User: I want to learn what makes a small binder better against one target, the CHC2 zinc finger from Nitrosomonadaceae, a fold known from the primases that start DNA copying.
Target sequence: MNATMRLLQDIKAYLSPRDFYRIELPTMASPRGDDWVNGGLCPFHADRHPGSYYVNLKTGAFCCFSCDANGGDIVSFLQLRDGLSFREALRKLADEWGV
The binder is a 93-residue minibinder.
Starting design: SLKKKIKIAEKLGKKFKKKHPDASVFVDVPEGKDLQIRIFADLKDYNKIVKGAKKLLKKAKKYKELKDASIKVQSNPAFVAVNLSFKVSDPDQ

Predicted structure:
């Protein structure tokens, strides 16, 4: 109904968190699971020591135990990492991933 | 030794996983930092997971290898996360 909510639905249907994080987290190892995994170096602080940052490859949730950055999906990830509004994050996802 | 502390933590983590199979459990030693047991679960299980983690902490304190232990809980609408941290200040390992 709302154009913004339609775009959100399309992004979640088209773009898996696994594919998103494989590209956006270059220090993440190639995980074999589809739930919580180590995400490599945290993108939310000057992290030099991996082991504190985790992502959920099914839901897009993320959590850093060092700087406390967290969120429930990949839209929240972009909002926090790039300082974007919800609508700006959706537009960036649509543009960069062809949704 | 650090290897001994890690093995104890992994044993404790496996026991927790058996009691809470829907949780994800990790044992980690960030470079130059304390030993961590990290637990993730669905928010619906918040009370059960936090209570279980506090019991795990009490069990861990009974080992001389695991001292100065602490617990931190984080949550949002998508999940609960618990971090158990244990000092590795004794270099005789």
């Amino acid at each position: 109904m709302n154009a913004t909510m339609r775009l959100l639905q399309d992004i979640k249907a088209y773009l898996s968190p696994r594919d998103f994080y494989r590209i956006e987290l270059p220090t993440m190892a190639s995980p074999r699971g589809d739930d919580w995994v180590n995400g490599g170096l945290c993108p939310f602080h000057a992290d030099r020591h991996p082991g504190s940052y985790y992502v959920n490859l099914k839901t897009g949730a993320f959590c850093c135990f060092s700087c406390d950055a967290n969120g429930g999906d990949i839209v929240s990830f972009l909002q926090l990492r790039d300082g974007l509004s919800f609508r700006e994050a959706l537009r960036k996802l649509a543009d960069e991933w062809g949704v | 030794s650090l290897k001994k502390k890690i093995k104890i933590a992994e044993k404790l983590g496996k026991k927790f996983k058996k009691k809470h199979p829907d949780a994800s459990v990790f044992v980690d030693v960030p470079e130059g930092k304390d030993l961590q047991i990290r637990i993730f679960a669905d928010l619906k299980d918040y009370n059960k997971i936090v209570k279980g983690a506090k019991k795990l902490l009490k069990k861990a304190k009974k080992y001389k290898e695991l001292k100065d232990a602490s617990i931190k809980v984080q949550s949002n609408p998508a999940f609960v996360a618990v971090n158990l941290s244990f000092k590795v200040s004794d270099p005789d390992q």
How does it sit?

Expert: It lays its four strands against the target's strands and nearby loops. The binder's Phe26, Phe40 and Phe79 all pack on the target's Trp36; Phe26 and Phe40 also touch Tyr54, while Phe40 and Phe79 reach Cys63. Around them, the binder's Arg38 hydrogen-bonds to Ser52 and the backbone of Gly51, Glu31 to His49, and Asn76 to Asn70. Its Lys72 forms a salt bridge with Asp68. Both the structures and the outcomes we discuss are computed at the binding interface, not measured.

User: Take F26W in strand 1, K72I in strand 3 and A78Q in a loop, all together. What happens?

Expert: This mutant is far inferior by the score, so the starting design stays the running best. The binder's Trp26 keeps Trp36 and Tyr54 and adds a hydrogen bond to the backbone of Trp36, and Gln78 still touches Gly72. Ile72, however, has no charge to pair with the target's Asp68. That lost salt bridge may contribute, but the three changes can't be separated.

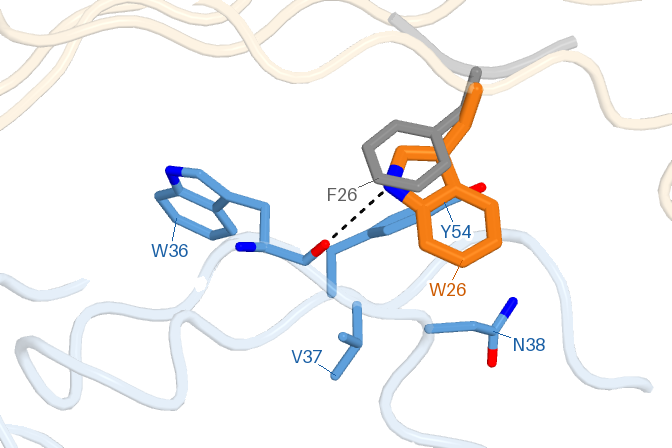
Close-up of F26W, with the old side chain gray, the new one orange, and the target's Trp36, Val37, Asn38 and Tyr54 blue. Each close-up shows one of several predicted models, with close polar atoms joined by dashes; the text follows the consensus of the predictions, so the two can differ.

User: And V82Y, in strand 4?

Expert: Predicted affinity falls, and the running best is unchanged. The binder's Val82 only grazes the target's Phe65, and Tyr82 has no lasting contact at all. Elsewhere, the binder's Arg38 gains a hydrogen bond to Tyr54. The larger ring finds no partner here, though so small a loss of contact doesn't fully explain the result.

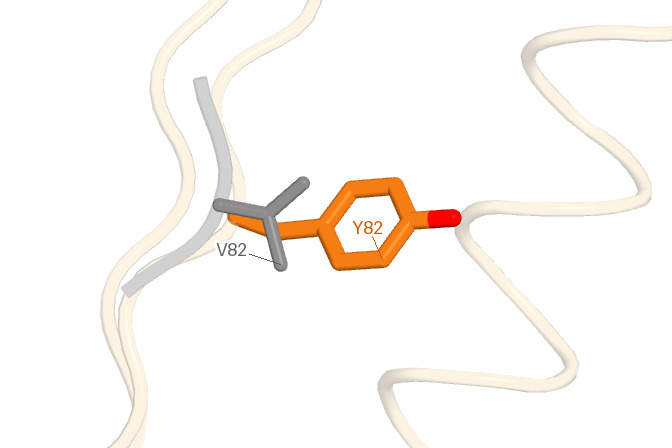
Close-up of V82Y, where no target residue is close enough to be drawn.

User: What about N76Q, A78G and N83Q, made together along the edge formed by strand 3, the loop and strand 4?

Expert: The mutant is disfavored by the calculation, and the running best stands. The binder's Gln76 keeps the hydrogen bond to Asn70, and Gln83 still packs on Phe65. Gly78, with no side chain, loses Ala78's contact with the target's Gly72. That is the only contact lost, and the contacts don't show which change matters most.

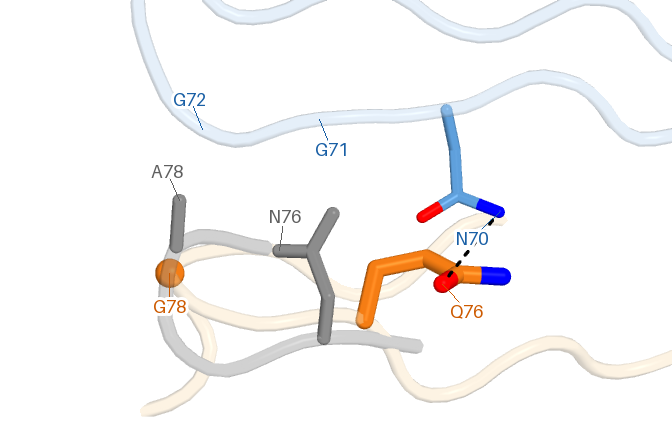
Close-up of N76Q and A78G, with the target's Asn70, Gly71 and Gly72.

User: Now two of the central rings: F40K in strand 2 with F79L in strand 4.

Expert: Predicted affinity is much lower, and this mutant isn't carried forward. The binder's Phe40 packs on Trp36, Tyr54, Cys63 and Phe65, and Phe79 on Trp36, Ala61, Phe62 and Cys63. With both replaced, the prediction no longer places the binder reliably. A charged lysine probably suits that greasy surface poorly, but F79L changes at the same time, so its share is unknown.

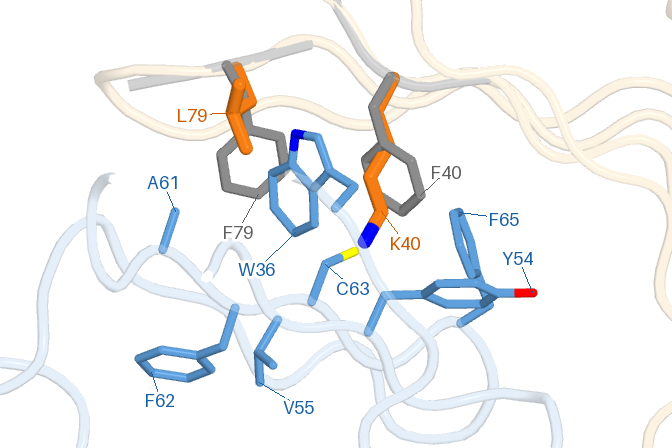
F40K and F79L laid onto the earlier design's pose, near the target's Trp36, Tyr54, Val55, Ala61, Phe62, Cys63 and Phe65.

User: Suppose position 79 changes alone, to a bigger ring: F79W.

Expert: By the score, it is far inferior to the running best, which remains. The binder's Trp79 keeps Trp36 and Cys63 and gains Asn70 plus a hydrogen bond to the backbone of Gly71, but it loses Ala61 and Phe62. The binder's Asn76 also trades its bond to Asn70 for one to the backbone of Gly71. Tryptophan is probably too large to settle where phenylalanine does.

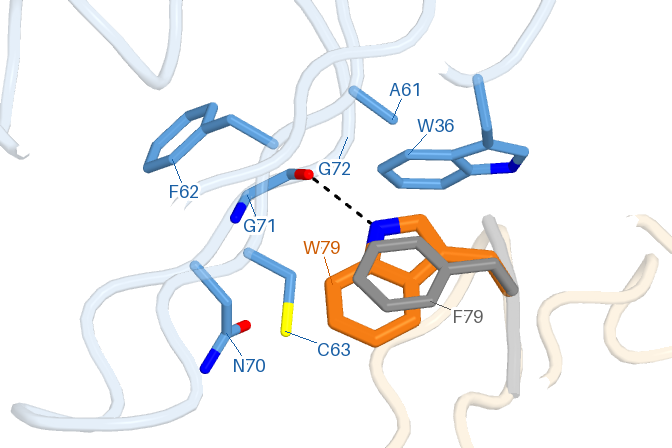
Close-up of F79W, with the target's Trp36, Ala61, Phe62, Cys63, Asn70, Gly71 and Gly72.

User: F26Y adds just a hydroxyl in strand 1. How does it fare?

Expert: Predicted affinity is lower, and the running best holds. The binder's Tyr26 still packs on Trp36 and Tyr54 and gains a hydrogen bond to the backbone of Trp36. Meanwhile, the binder's Glu31 loses its hydrogen bond to His49, and Phe40 loses Cys63. The added polar group may cost more than its new bond returns.

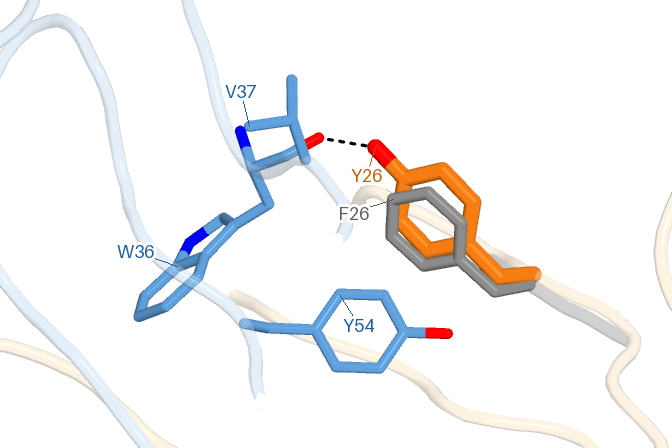
Close-up of F26Y, with the target's Trp36, Val37 and Tyr54.

User: Put F26Y together with Q74R in strand 3 and A81L in strand 4.

Expert: The calculation strongly disfavors this mutant, so nothing is carried forward. In the running best, the binder's Gln74 makes only light contacts around Cys63, Cys64, Phe65, Asp68 and Asn70, and Ala81 packs on Phe65. Here the binder's placement becomes unreliable. F26Y alone costs less and keeps a dependable pose, so the extra loss comes with the other two changes, which can't be told apart.

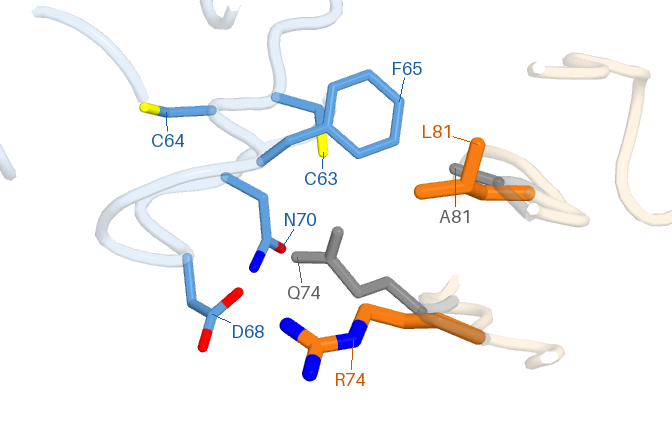
Close-up of Q74R and A81L, with the target's Cys63, Cys64, Phe65, Asp68 and Asn70.

User: Next, E31I, N76M and F79G in one mutant.

Expert: Predicted affinity falls sharply, and the running best stays. The binder's Ile31 still touches His49 but can't keep Glu31's hydrogen bond. Met76 swaps the hydrogen bond to Asn70 for packing on Trp36, Cys63 and Asn70. Gly79 loses every contact Phe79 had. Removing a whole ring likely hurts, though the trial doesn't isolate it.

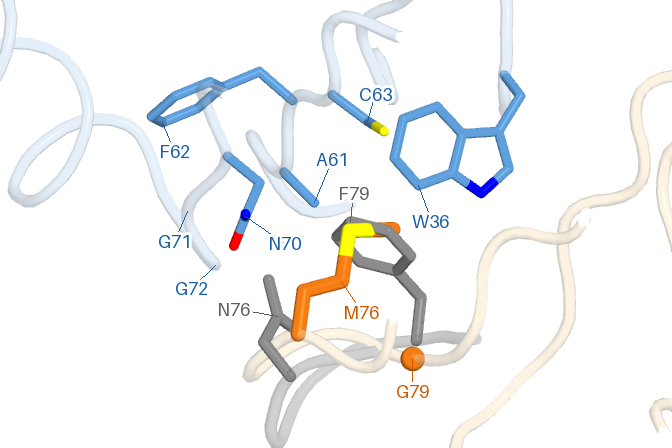
Close-up of N76M and F79G, with the target's Trp36, Ala61, Phe62, Cys63, Asn70, Gly71 and Gly72.

User: And S24R, F40E and Q74M together?

Expert: This one is inferior by a wide margin, and the running best is kept. The binder's Ser24 packs on Trp36, and Phe40 sits among Trp36, Tyr54, Cys63 and Phe65. The mutant has no trustworthy pose, so its new contacts can't be read. A negative charge at position 40 is a plausible problem, but S24R and Q74M share the blame.

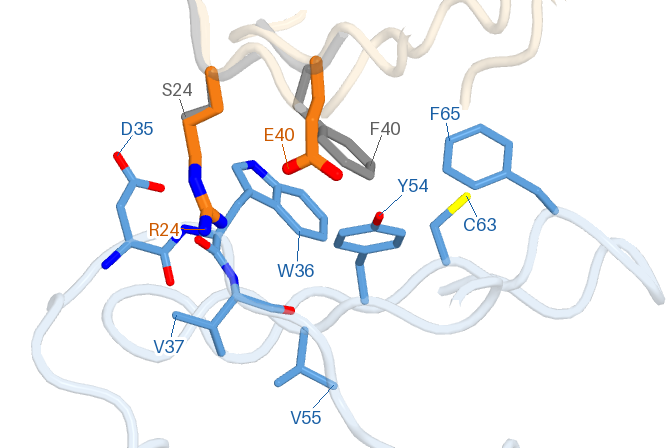
F40E and S24R laid onto the earlier design's pose, near the target's Asp35, Trp36, Val37, Tyr54, Val55, Cys63 and Phe65.

User: Try a nonpolar swap at position 40, F40L, alongside P30T in strand 1.

Expert: Predicted affinity rises, and this mutant becomes the running best. The binder's Leu40 still packs on Trp36, Tyr54 and Phe65, though it gives up Cys63. Thr30 packs on His49, where Pro30 only brushed Ser52. Leucine probably works because it stays nonpolar, but the gain belongs to the pair.

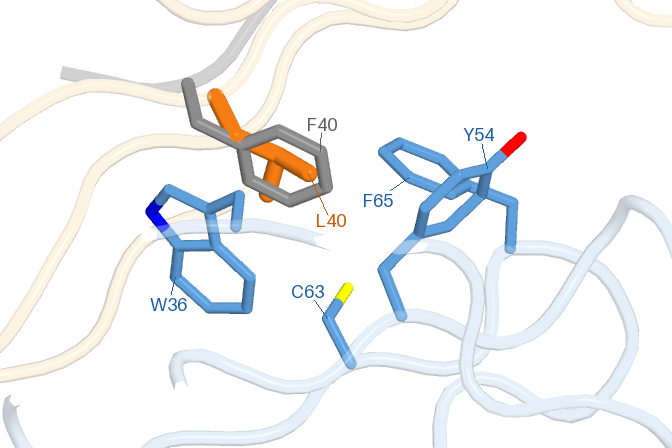
Close-up of F40L, with the target's Trp36, Tyr54, Cys63 and Phe65.

User: On that new running best, what do L40Y and N76T do together?

Expert: They are heavily disfavored by the calculation, so the running best keeps Leu40 and Asn76. Before the changes, the binder's Leu40 packs on Trp36, Tyr54 and Phe65, and Asn76 hydrogen-bonds to Asn70. Afterwards, the predicted pose is too uncertain to read, and this pair alone can't say which change is responsible.

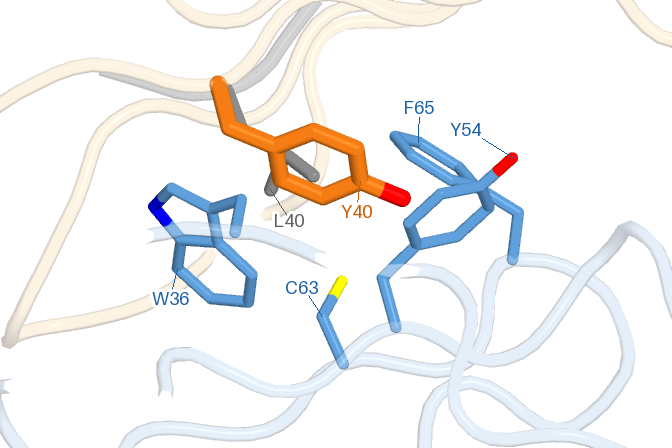
Close-up of L40Y, with the target's Trp36, Tyr54, Cys63 and Phe65.

User: Back to strand 1, with F26V on its own.

Expert: Predicted affinity is far lower, and the mutant is dropped. The binder's Val26 still packs on Tyr54 but loses Trp36. Valine is smaller and has no ring, so it likely can't cover both target aromatics as phenylalanine does.

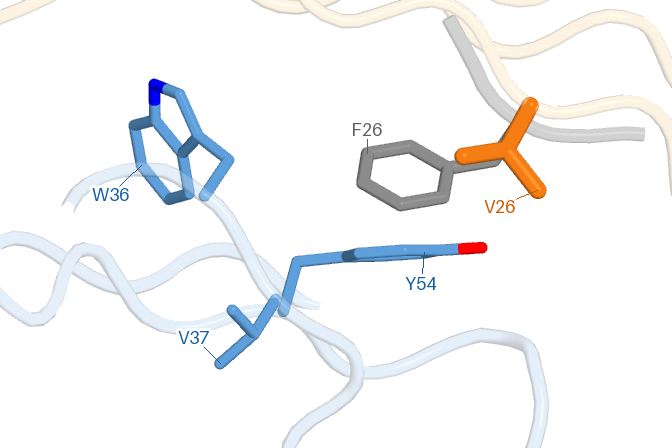
Close-up of F26V, with the target's Trp36, Val37 and Tyr54.

User: Then L40Y alone, without N76T?

Expert: It is still far inferior by the score, and Leu40 stays in the running best. The binder's Tyr40 packs on Trp36, Tyr54, Cys63 and Phe65, one more residue than Leu40 touches. Asp28 also gains a hydrogen bond to the target's Tyr54, while Arg38 loses Phe65. So more contacts don't mean a better prediction; the hydroxyl may sit badly in a nonpolar spot.

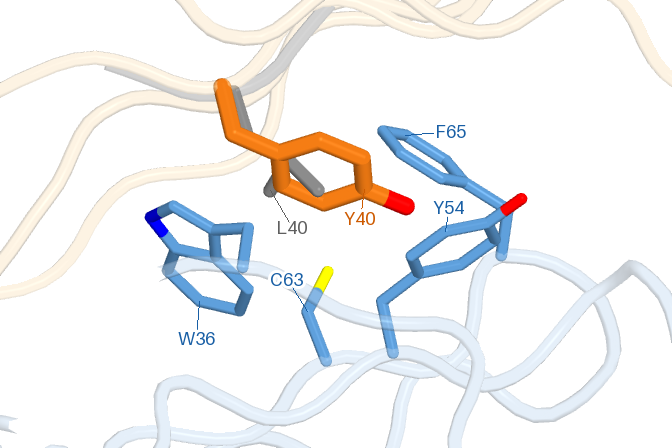
Close-up of L40Y in the single-change mutant, with the target's Trp36, Tyr54, Cys63 and Phe65.

User: D28E keeps the charge and lengthens the side chain in strand 1. What follows?

Expert: The calculation favors it, and it becomes the running best. The binder's Glu28 keeps Asp28's packing on Gly51 and adds a hydrogen bond to Tyr54. Thr30 loses His49 and Arg38 loses Ser52, yet the balance is positive. The longer acid probably reaches the tyrosine better.

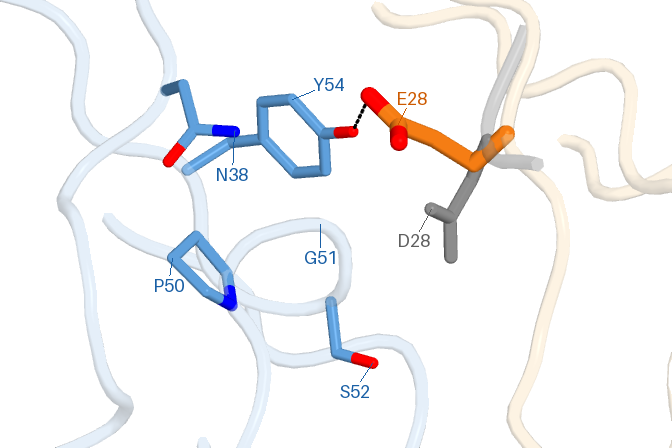
Close-up of D28E, with the target's Asn38, Pro50, Gly51, Ser52 and Tyr54.

User: With Glu28 in place, how about L40Q?

Expert: Predicted affinity drops a long way, and the running best is unchanged. The binder's Leu40 now packs on Trp36, Tyr54, Cys63 and Phe65; with Gln40, the binder has no dependable placement. Glutamine is uncharged but polar, which probably suits this nonpolar surface poorly.

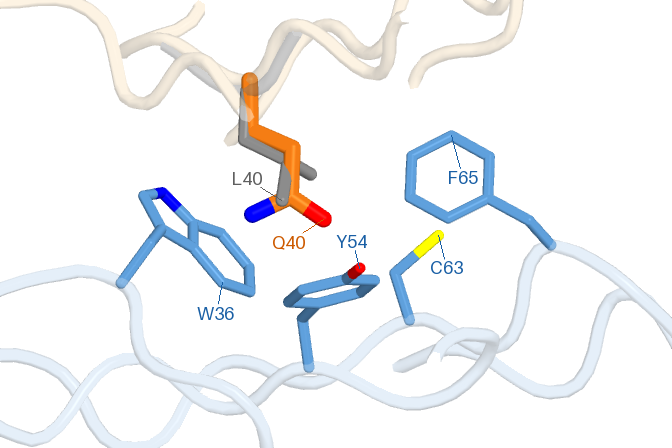
L40Q laid onto the earlier design's pose, near the target's Trp36, Tyr54, Cys63 and Phe65.

User: Now E10K in helix 1, R38L in strand 2 and Q74M in strand 3.

Expert: Together they are superior by the score, and the mutant becomes the running best. The binder's Leu38 gives up Arg38's hydrogen bond to the backbone of Gly51 but packs on both Tyr54 and Phe65. Met74 packs on Cys63 and Asp68, which Gln74 only skims. Residue 10 touches no target residue before or after. More nonpolar contact may help, but no single change can claim the gain.

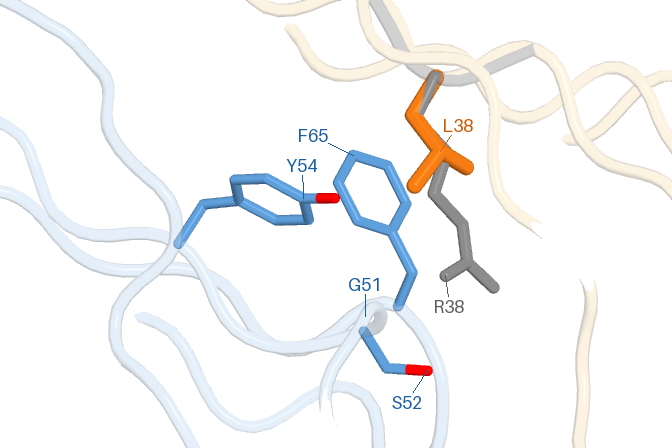
Close-up of R38L, with the target's Gly51, Ser52, Tyr54 and Phe65.

User: Which design is best overall, and what does this target want from a binder?

Expert: The last mutant is the best overall, with a large predicted gain over the start. It carries E10K, D28E, P30T, R38L, F40L and Q74M.
Final design: SLKKKIKIAKKLGKKFKKKHPDASVFVEVTEGKDLQILILADLKDYNKIVKGAKKLLKKAKKYKELKDASIKVMSNPAFVAVNLSFKVSDPDQ

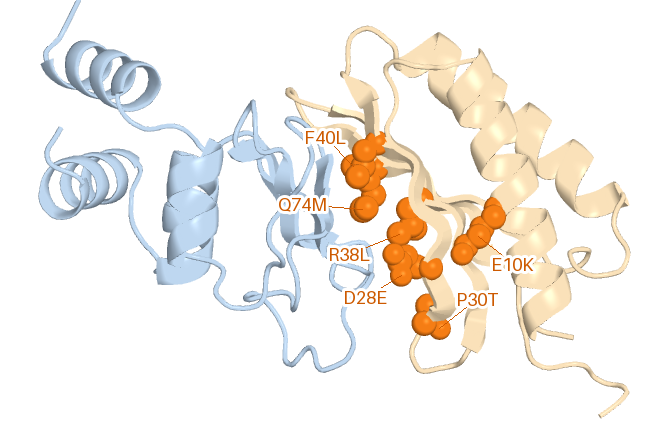
The whole final complex, with the target pale blue, the binder pale orange, and the side chains that differ from the start shown as orange spheres.

User: And the lessons to carry away?

Expert: The predictions favor a nonpolar core on the binder facing the target's Trp36, Tyr54, Cys63 and Phe65. Position 40 wants leucine: tyrosine and glutamine each fail alone, while lysine and glutamate fail only in company. Position 26 wants phenylalanine, since tyrosine is worse and valine much worse. Position 79 also wants phenylalanine; tryptophan fails alone, and leucine and glycine fail in combinations.

Around that core, a glutamate at 28 suits the target's Tyr54. Leucine at 38 and methionine at 74 look useful, but they arrive together with E10K, and methionine at 74 also appears in a failed combination. Keeping Lys72 opposite Asp68 and Asn76 opposite Asn70 is sensible, although their replacements are tested only alongside other changes. Val82 is better left alone than made tyrosine.

What to avoid is polarity or charge at position 40, lost ring contact at 26, and extra bulk at 79. A new hydrogen bond or an extra contact is no guarantee: F26Y, F79W and L40Y all gain some and still rank lower. Whether any of these designs really binds remains unknown.